Changing an antibody Fv against a TonB C-terminal domain-containing protein

The target is a TonB C-terminal domain-containing protein from the bacterial candidate phyla, and the sequence used may be only one domain of it.

Target sequence: MIRRALAVLCLTALVAPCAAQDEVIRLPPIEVRAPYPLVPAQYRDTPLPPYPSAAREQRVEGLVLLDVDVRADGSVGDVRLKRTSGSPELDDAALQTVKRWTFLPAKRGPRAVESWVEVPVKFSLSAR

Starting antibody Fv: VH: EVQLVESGGGLVQPGGSLRLSCAASGFTISDYSMHWVRQAPGKGLEWVASINPDEDATSYADSVKGRFTISADTSKNTAYLQMNSLRAEDTAVYYCARLSVGNAFDNSFDYWGQGTLVTVSS VL: DIQMTQSPSSLSASVGDRVTITCRASQSIYDFLAWYQQKPGKAPKLLIYSVNYLQSGVPSRFSGSRSGTDFTLTISSLQPEDFATYYCQQSLDNTITFGQGTKVEIK

Computed backbone of the complex, before any changes:
Amino acid sequence: MIRRALAVLCLTALVAPCAAQDEVIRLPPIEVRAPYPLVPAQYRDTPLPPYPSAAREQRVEGLVLLDVDVRADGSVGDVRLKRTSGSPELDDAALQTVKRWTFLPAKRGPRAVESWVEVPVKFSLSAR
Amino acid sequence: EVQLVESGGGLVQPGGSLRLSCAASGFTISDYSMHWVRQAPGKGLEWVASINPDEDATSYADSVKGRFTISADTSKNTAYLQMNSLRAEDTAVYYCARLSVGNAFDNSFDYWGQGTLVTVSS
Amino acid sequence: DIQMTQSPSSLSASVGDRVTITCRASQSIYDFLAWYQQKPGKAPKLLIYSVNYLQSGVPSRFSGSRSGTDFTLTISSLQPEDFATYYCQQSLDNTITFGQGTKVEIK
């Protein structure tokens, strides 16, 4: 049976560390805040797509549906065709024009955030 | 300042004809789509017809197709509504309205005239 | 034709009330919706275009929203000048249709 006399049996002063444990430590309060709701992006500068001359001459009308990446600075990122008008000319006119648009970006409280928006582009000879 | 002034309303017998005018000022009508919207006494708004003078494109509500003709004279900056074969149900205040331009989704009437009353009665 | 069903047909409210008016499209019209205010004997006045864009000169107490084919006009704190009839309007197709109107009356 190995008996080792460890220096660890030296009693330390009991007094100072134990007295410090009687103090109440006050932590800062935890503040719980509701999350900011998303305020969606809005159109800002959105010049009309030119009506393709061939489509206009053939009296082709339609609706192009796009998904548009609106960056936090309000510029347009990626633009994807969500639904064709049935006319490649109308689809392309909408795609090329929307790339140049600007938006008021979506926001959460004071912070602008990137968001995707659905953008319908209507080509109508009876309207502008 | 943009103004639209309708004229030509009045009392007419059933089967009769009437021509309404919409004189525009403060803008050039060839730059806009021009519309007629009517309101029967105590009733809501009903769209009637439209013209895009630049494209010579017209549209009509089903209730007036074949009886009404919208036209424009860009030299006089004036739109017209020729109403033929008038019926009692055509009795209304007729407004001229301009379709807004400014962005791709502004398909709304930003300026309206005061209206002109058309009464179709025996 | 695209039918626009507006509700309620009339309502009574007091100054300071929050008022909501609903318009339902018979099919998807995306954001091709506007709101008009009309006072007796006057032409309609554009309030809101493209669902939630305020026309110039319209007070910020007016707002619009969309959920699918349901559209809402909200007046956050009704003022004496807001007693009028309100119409929604769609312009998706080559014809244009209005809702039947909602008359907002003083209580």
């Amino acid at each position: 049976m190995i008996r080792r006399a460890l220096a660890v049996l030296c009693l330390t002063a009991l007094v100072a560390p134990c007295a410090a444990q009687d103090e109440v430590i006050r932590l800062p309060p935890i503040e719980v805040r509701a999350p900011y709701p998303l305020v969606p992006a809005q159109y800002r500068d959105t010049p009309l797509p030119p009506y393709p001359s061939a489509a206009r001459e053939q009296r082709v009308e339609g609706l192009v549906l796009l998904d548009v990446d609106v960056r936090a600075d309000g510029s347009v990122g990626d633009v994807r065709l969500k639904r064709t008008s049935g006319s490649p000319e109308l689809d392309d006119a909408a795609l090329q024009t929307v790339k140049r648009w600007t938006f008021l970006p979506a926001k959460r409280g004071p912070r602008a955030v990137e968001s995707w928006v659905e953008v319908p582009v209507k080509f109508s000879l009876s309207a502008r | 300042e943009v103004q639209l002034v309708e004229s030509g309303g009045g009392l007419v017998q059933p089967g009769g004809s009437l021509r309404l005018s919409c004189a525009a000022s403060g803008f050039t009508i060839s730059d806009y789509s021009m519309h007629w919207v009517r309101q029967a006494p105590g009733k809501g708004l009903e769209w009637v017809a439209s013209i895009n003078p630049d494209e010579d494109a017209t549209s009509y509500a089903d209730s007036v197709k074949g009886r009404f003709t919208i036209s424009a004279d860009t030299s006089k900056n004036t739109a017209y509504l020729q109403m033929n074969s008038l019926r009692a149900e055509d009795t209304a205040v007729y407004y001229c309205a301009r379709l807004s331009v400014g962005n791709a989704f502004d398909n709304s009437f930003d300026y309206w005239g005061q209206g002109t009353l058309v009464t179709v009665s025996s | 034709d695209i039918q626009m069903t507006q509700s309620p047909s009339s309502l009574s409210a007091s100054v300071g009330d929050r008022v909501t008016i609903t318009c339902r499209a018979s099919q998807s019209i995306y954001d091709f919706l506007a709101w008009y205010q009309q006072k007796p004997g006057k032409a309609p006045k554009l309030l809101i275009y493209s669902v939630n864009y305020l026309q110039s000169g319209v007070p910020s107490r007016f707002s619009g929203s969309r959920s699918g084919t349901d559209f809402t006009l909200t007046i956050s704190s009704l003022q004496p000048e807001d007693f009028a009839t309100y119409y929604c309007q769609q312009s998706l197709d080559n014809t244009i249709t209005f809702g039947q109107g909602t008359k907002v009356e003083i209580k």

The site spans strand residues such as Y43, L63, L65 and P120 to K122, loop residues such as T46 to P49, E61 and W101, the helical R56, and the tail from S124 to R128. Target residues carry no prefix, while H: and L: mark the antibody's heavy and light chains, each numbered sequentially.

All structures and changes in binding are computed, and none has been confirmed by measurement. Each round mutates the current lead, initially the starting Fv, and is compared with it.

Round 1 combines H:S33E/H:N103D/L:S91F. H:S33 hydrogen-bonds to the backbone of S126, H:N103 grazes T46 and L48, and the backbone of L:S91 bonds to K122. With this trio, the binder is predicted to end up binding far worse. No reliable pose emerges, and any of the added charges or the bulky ring could be responsible.

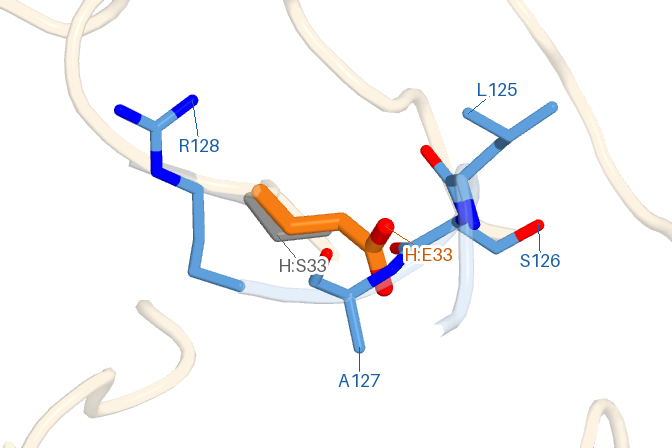
H:S33E overlaid on the earlier pose near L125 to R128, with the old side chain gray, the new one orange and target residues blue. Here and below, any dashes link polar atoms that lie close in one sampled model; the description keeps to bonds found in a majority of the models.

Round 2 tries H:D31A/H:F105S/L:Y30L. The H:D31 backbone bonds to R128, and H:F105 rests against Y43, W101, V119 and P120. L:Y30 covers L63, L65 and P120 and hydrogen-bonds to R83. The variant is expected to be much less able to bind, and its placement is uncertain. Removing aromatic rings from a largely nonpolar surface is a plausible cause, though no mutation is isolated.

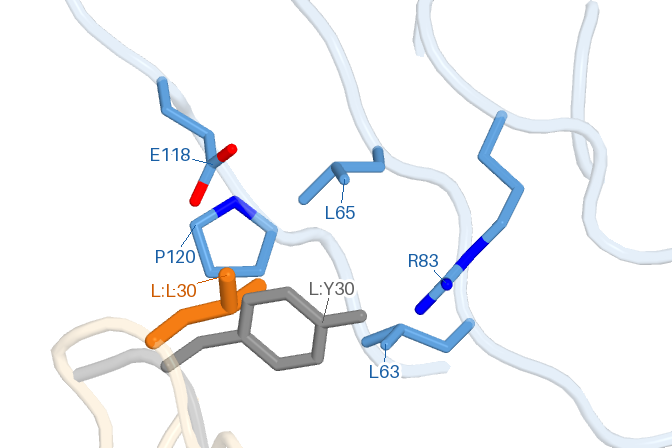
L:Y30L overlaid on the earlier pose beside L63, L65, R83, E118 and P120.

Round 3 makes L:I29V, at a CDR-L1 position with no lasting target contact. It appears inconsequential for predicted binding and is not kept. Valine makes no steady contact either, so trimming a methyl group here probably goes unnoticed by the target.

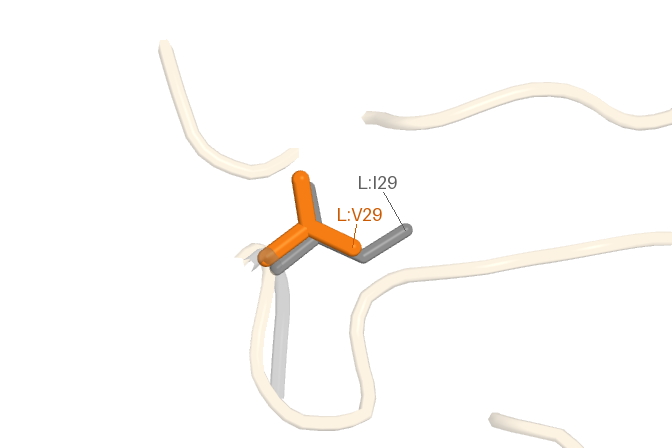
L:I29V, with no target residue near enough to draw.

Round 4 takes H:S33E alone, replacing the CDR-H1 serine that bonds to the S126 backbone. Its computed binding is far weaker than the current lead's, with no dependable pose. Glutamate is longer and normally cannot donate a hydrogen bond, so it probably fits poorly against the tail. This mutation would suffice to explain round 1.

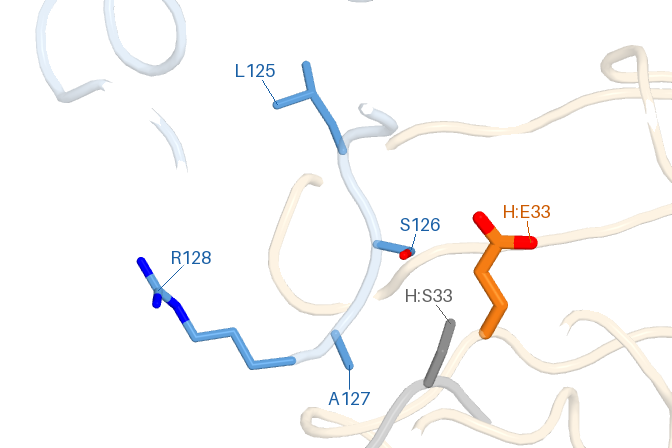
H:S33E beside L125, S126, A127 and R128.

Round 5 tests H:D56V in CDR-H2, where the aspartate only brushes R59. Judged against the current lead, the variant's modelled hold is far looser, and its pose is unresolved. So light a contact does not explain this, although aspartate may attract the arginine or support a turn that branched valine disfavors.

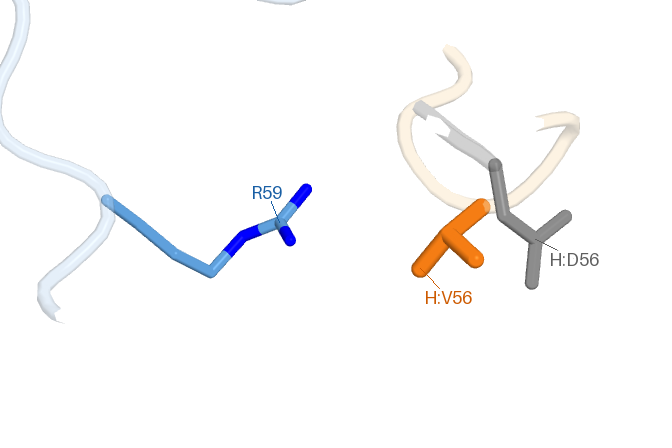
H:D56V overlaid on the earlier pose near R59.

Round 6 brings H:S30E/H:A104Y/L:I96F. H:A104, in CDR-H3, touches W101, while the other positions have no steady target contact. With these mutations, the binder is predicted to end up binding far better, and it becomes the current lead.

H:Y104 lies against L48, W101, P120, V121 and K122, pairs backbone to backbone with T46, and hydrogen-bonds to the P120 backbone. The H:E30 backbone bonds to R128, and L:F96 meets A127. Nearby, H:N103 gains a bond to the T46 backbone and L:Y30 reaches E118. Filling nonpolar space that alanine left empty is an attractive explanation, but the credit belongs to the set.

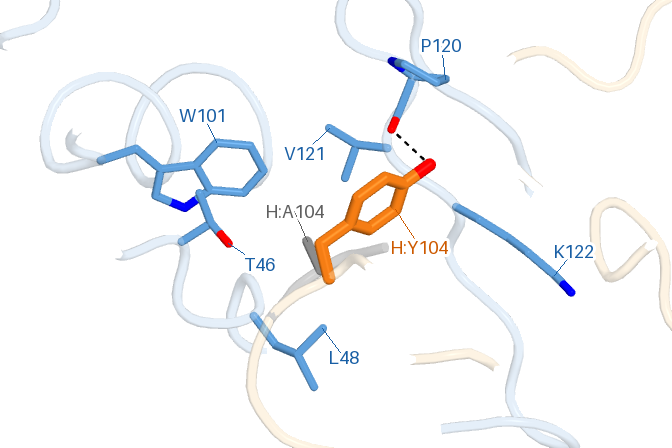
H:A104Y among T46, L48, W101, P120, V121 and K122.

Round 7 combines H:S50Q/H:Y104F/L:L92E. H:S50 just reaches S126, H:Y104 makes the contacts described above, and L:L92 leans on L63. This variant is expected to be far less able to bind, and it yields no trustworthy pose. Crowding by glutamine, loss of the tyrosine hydroxyl and a charge beside L63 are all candidates that this round cannot separate.

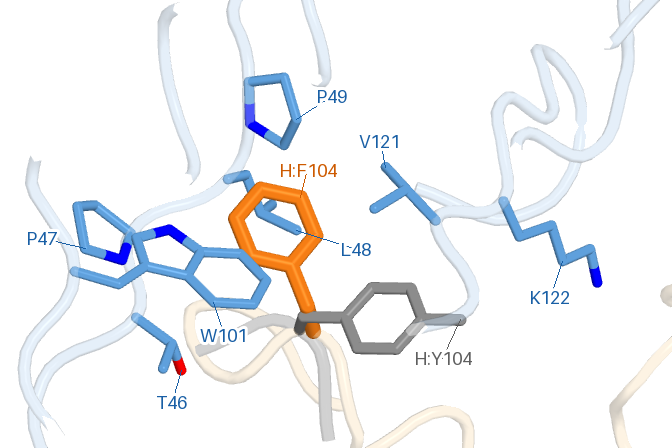
H:Y104F overlaid on the earlier pose near T46 to P49, W101, V121 and K122.

Round 8 makes H:S50Y, at the CDR-H2 serine that skims S126. It appears detrimental to predicted binding. The tyrosine does settle against S126, but H:N52 and H:A57 lose their packing there, and H:S33 loses its packing on A127. The large ring probably nudges the tail away from its other partners.

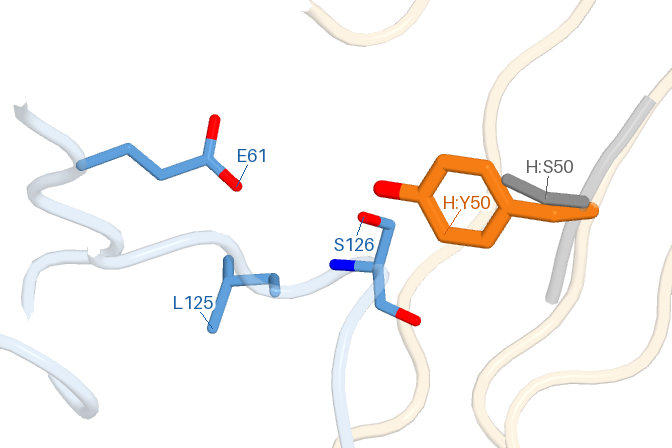
H:S50Y near E61, L125 and S126.

Round 9 tries H:A57S/H:F105D/L:N94D. H:A57 sits against L125 and S126, H:F105 now against Y43 and T46, and L:N94 hydrogen-bonds to E61, S124 and S126. Computed binding is far weaker than the current lead's, and no clear pose forms. Aspartate might repel E61 at L:94 and would replace aromatic packing with a charge at H:105, but neither effect is tested alone.

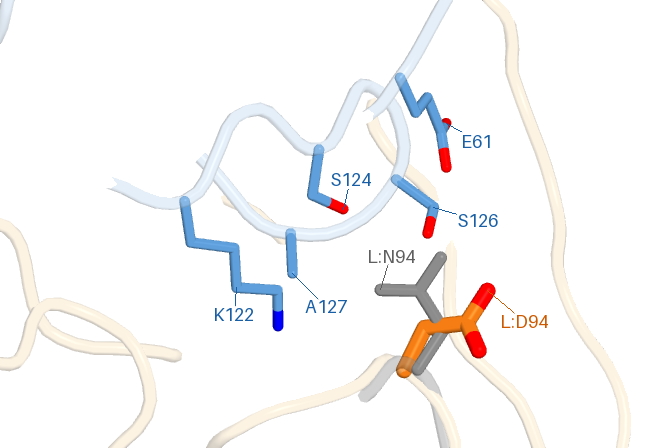
L:N94D overlaid on the earlier pose near E61, K122, S124, S126 and A127.

Round 10 tests H:N52L/L:Y30D/L:F96W. H:N52 bonds to the L125 backbone and touches S126 and R128. L:Y30 spans L63, L65, E118 and P120 and bonds to R83, while L:F96 touches A127. Against the current lead, the modelled hold is much looser, with no credible pose. A lost polar group, an acid near E118 or an oversized ring could each contribute.

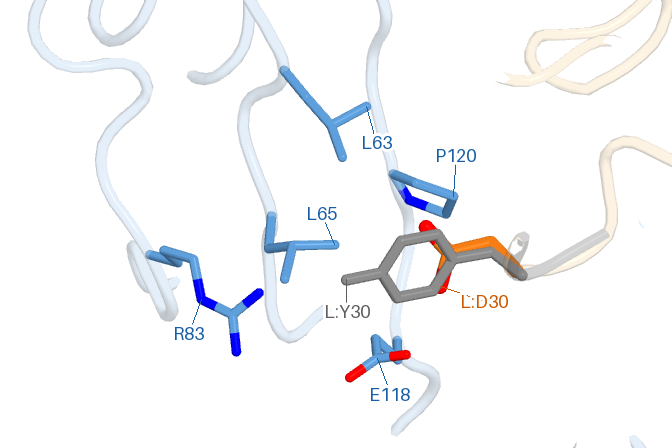
L:Y30D overlaid on the earlier pose beside L63, L65, R83, E118 and P120.

Round 11 makes H:A57G, removing the methyl group that meets L125 and S126. The binder is predicted to end up binding far worse, and it cannot be placed reliably. Glycine gives up a small nonpolar contact and adds flexibility, either of which may unsettle CDR-H2 against the tail.

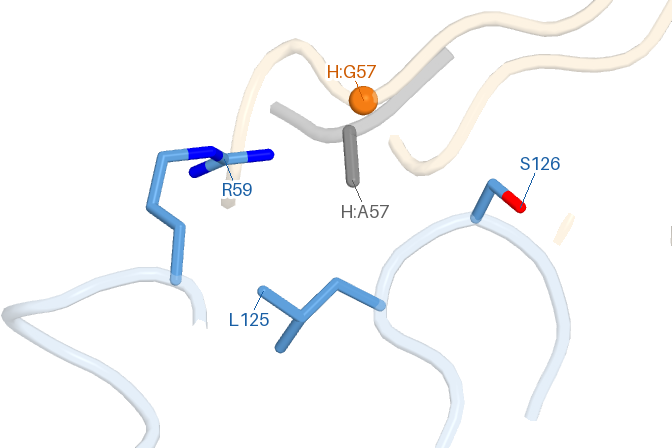
H:A57G near R59, L125 and S126.

Round 12 tries L:L92Q, at the CDR-L3 leucine resting on L63. The variant is expected to be far less able to bind, and its pose is uncertain. Glutamine is uncharged, so the likely problem is the loss of leucine's nonpolar fit. The same reasoning would cover the glutamate in round 7.

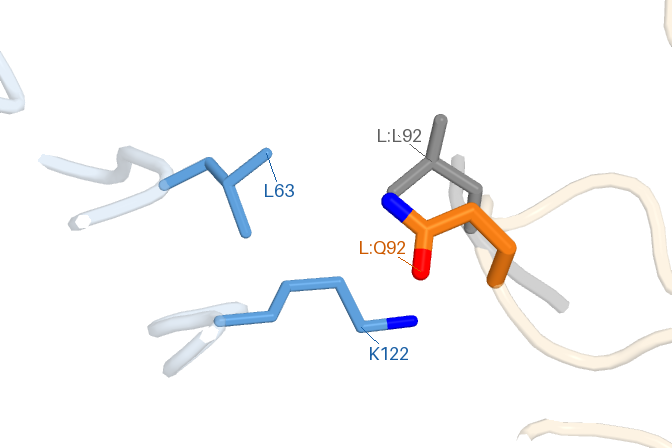
L:L92Q beside L63 and K122.

Round 13 combines H:Y32N/H:D56P/L:N94H. H:Y32 and H:D56 lightly touch R128 and R59 respectively, and L:N94 bonds to E61, S124 and S126. The set appears strongly detrimental to predicted binding.

Neither new heavy-chain residue holds a steady contact, and L:H94 merely grazes S126. H:Y104 picks up P49, but H:S33 loses its packing on A127 and H:N103 its bond to T46. The missing L:N94 hydrogen bonds are a likely cost, though proline may also distort CDR-H2.

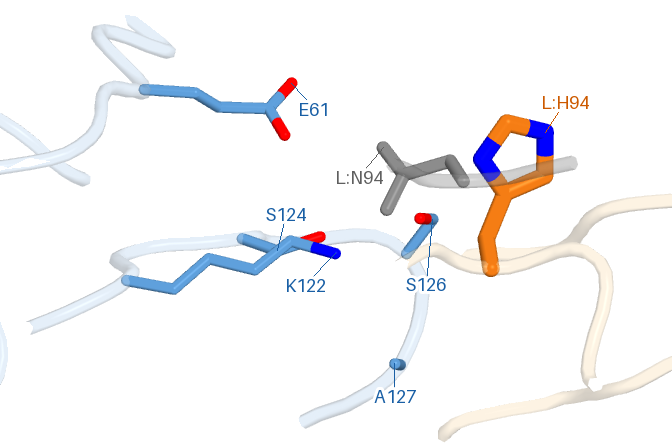
L:N94H near E61, K122, S124, S126 and A127.

Round 14 makes H:Y104M. The tyrosine contacts L48, W101, P120, V121 and K122 and bonds to the backbones of T46 and P120. The variant's computed binding is stronger than the current lead's, and it takes over.

Methionine gives up P120 but keeps the other contacts and adds P49, while H:N107 gains a hydrogen bond to K122. A flexible nonpolar chain may fit this pocket better than a rigid ring. The tyrosine hydroxyl is evidently dispensable, which makes its loss a doubtful explanation for round 7.

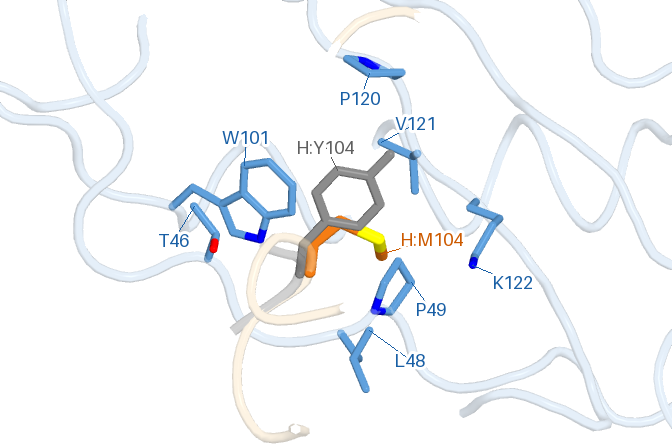
H:Y104M among T46, L48, P49, W101, P120, V121 and K122.

Round 15 tests L:D31Q, where the CDR-L1 aspartate only just reaches Y43. Judged against the current lead, the modelled hold is firmer, and the mutation is carried forward. Glutamine lies against Y43, probably because a longer, neutral side chain suits an aromatic neighbor. Elsewhere, H:S59 gains a hydrogen bond to S126 and the H:M104 backbone gains another to T46.

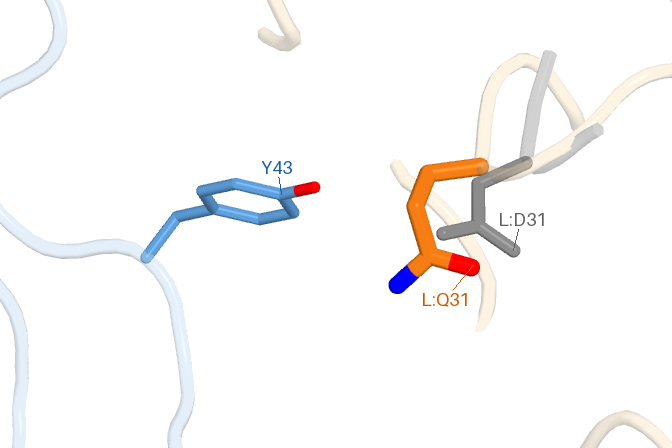
L:D31Q beside Y43.

Round 16 makes L:T95L, at a CDR-L3 position without a steady target contact. The binder is predicted to end up binding about as well as before, so the lead stays. Leucine finds no partner either, suggesting that extra nonpolar bulk has little to offer here. The bond from H:S59 to S126 disappears without evident cost.

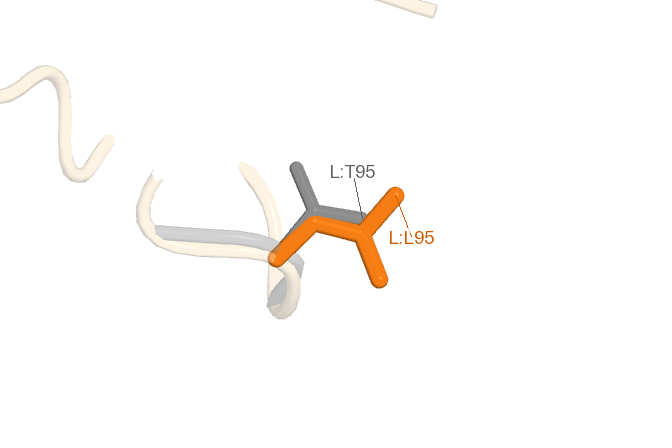
L:T95L, with no target residue within drawing range.

Round 17 combines H:N103G/L:I29V/L:Y53N. H:N103 touches T46 and bonds to its backbone, L:Y53 does the same with Y43, and L:I29 has no lasting contact. The variant is expected to be better able to bind, and it becomes the current lead.

H:G103 only brushes T46 and L48, and neither new light-chain residue engages the target steadily. L:Y30 also loses L63 and its bond to R83, and L:N94 loses its bond to E61. The contacts therefore do not explain the gain. Glycine might relax CDR-H3, and L:I29V made little difference on the starting Fv, but no mutation can be credited individually.

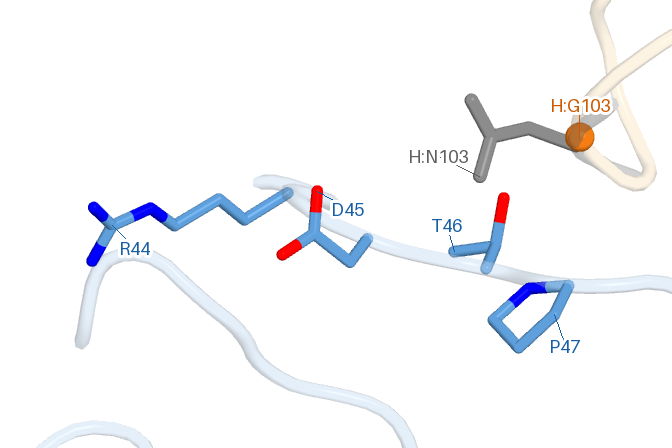
H:N103G near R44, D45, T46 and P47.

This last lead is the best design overall, with a confidently modelled interface and far better predicted binding than the start. It carries H:S30E/H:N103G/H:A104M and L:I29V/L:D31Q/L:Y53N/L:I96F.

Final antibody Fv: VH: EVQLVESGGGLVQPGGSLRLSCAASGFTIEDYSMHWVRQAPGKGLEWVASINPDEDATSYADSVKGRFTISADTSKNTAYLQMNSLRAEDTAVYYCARLSVGGMFDNSFDYWGQGTLVTVSS VL: DIQMTQSPSSLSASVGDRVTITCRASQSVYQFLAWYQQKPGKAPKLLIYSVNNLQSGVPSRFSGSRSGTDFTLTISSLQPEDFATYYCQQSLDNTFTFGQGTKVEIK

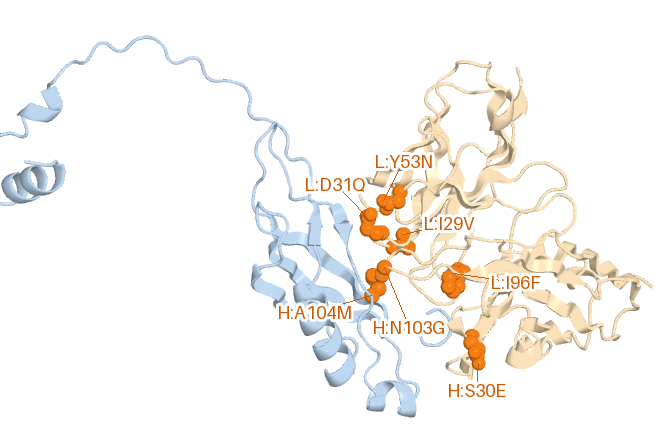
The whole final complex, with the target pale blue, the binder pale orange and side chains that differ from the start as orange spheres.

For this target, the predictions favor nonpolar coverage of the strands and neighboring loops. H:104 suits a long, flexible side chain such as methionine against L48, P49, W101, V121 and K122. L:92 suits leucine against L63, and L:31 a neutral glutamine against Y43. Aromatic rings at H:105, L:30 and L:32 gather around P120 and are best retained, although none was tested alone.

Along the tail, the predictions favor small or hydrogen-bonding residues: serine at H:33 and H:50, alanine at H:57, and, on less direct evidence, asparagine at H:52 and L:94. Phenylalanine at L:96 meets A127 and arrived as part of a favorable set. Acidic H:E55 forms a salt bridge with R56, and H:D56 is worth keeping beside R59.

The changes to avoid are glutamate at H:33, a bulky ring at H:50, valine at H:56, glycine at H:57 and polar residues at L:92. More contact is not always favored, since predicted binding can fall when a new contact displaces others and rise even as hydrogen bonds are lost.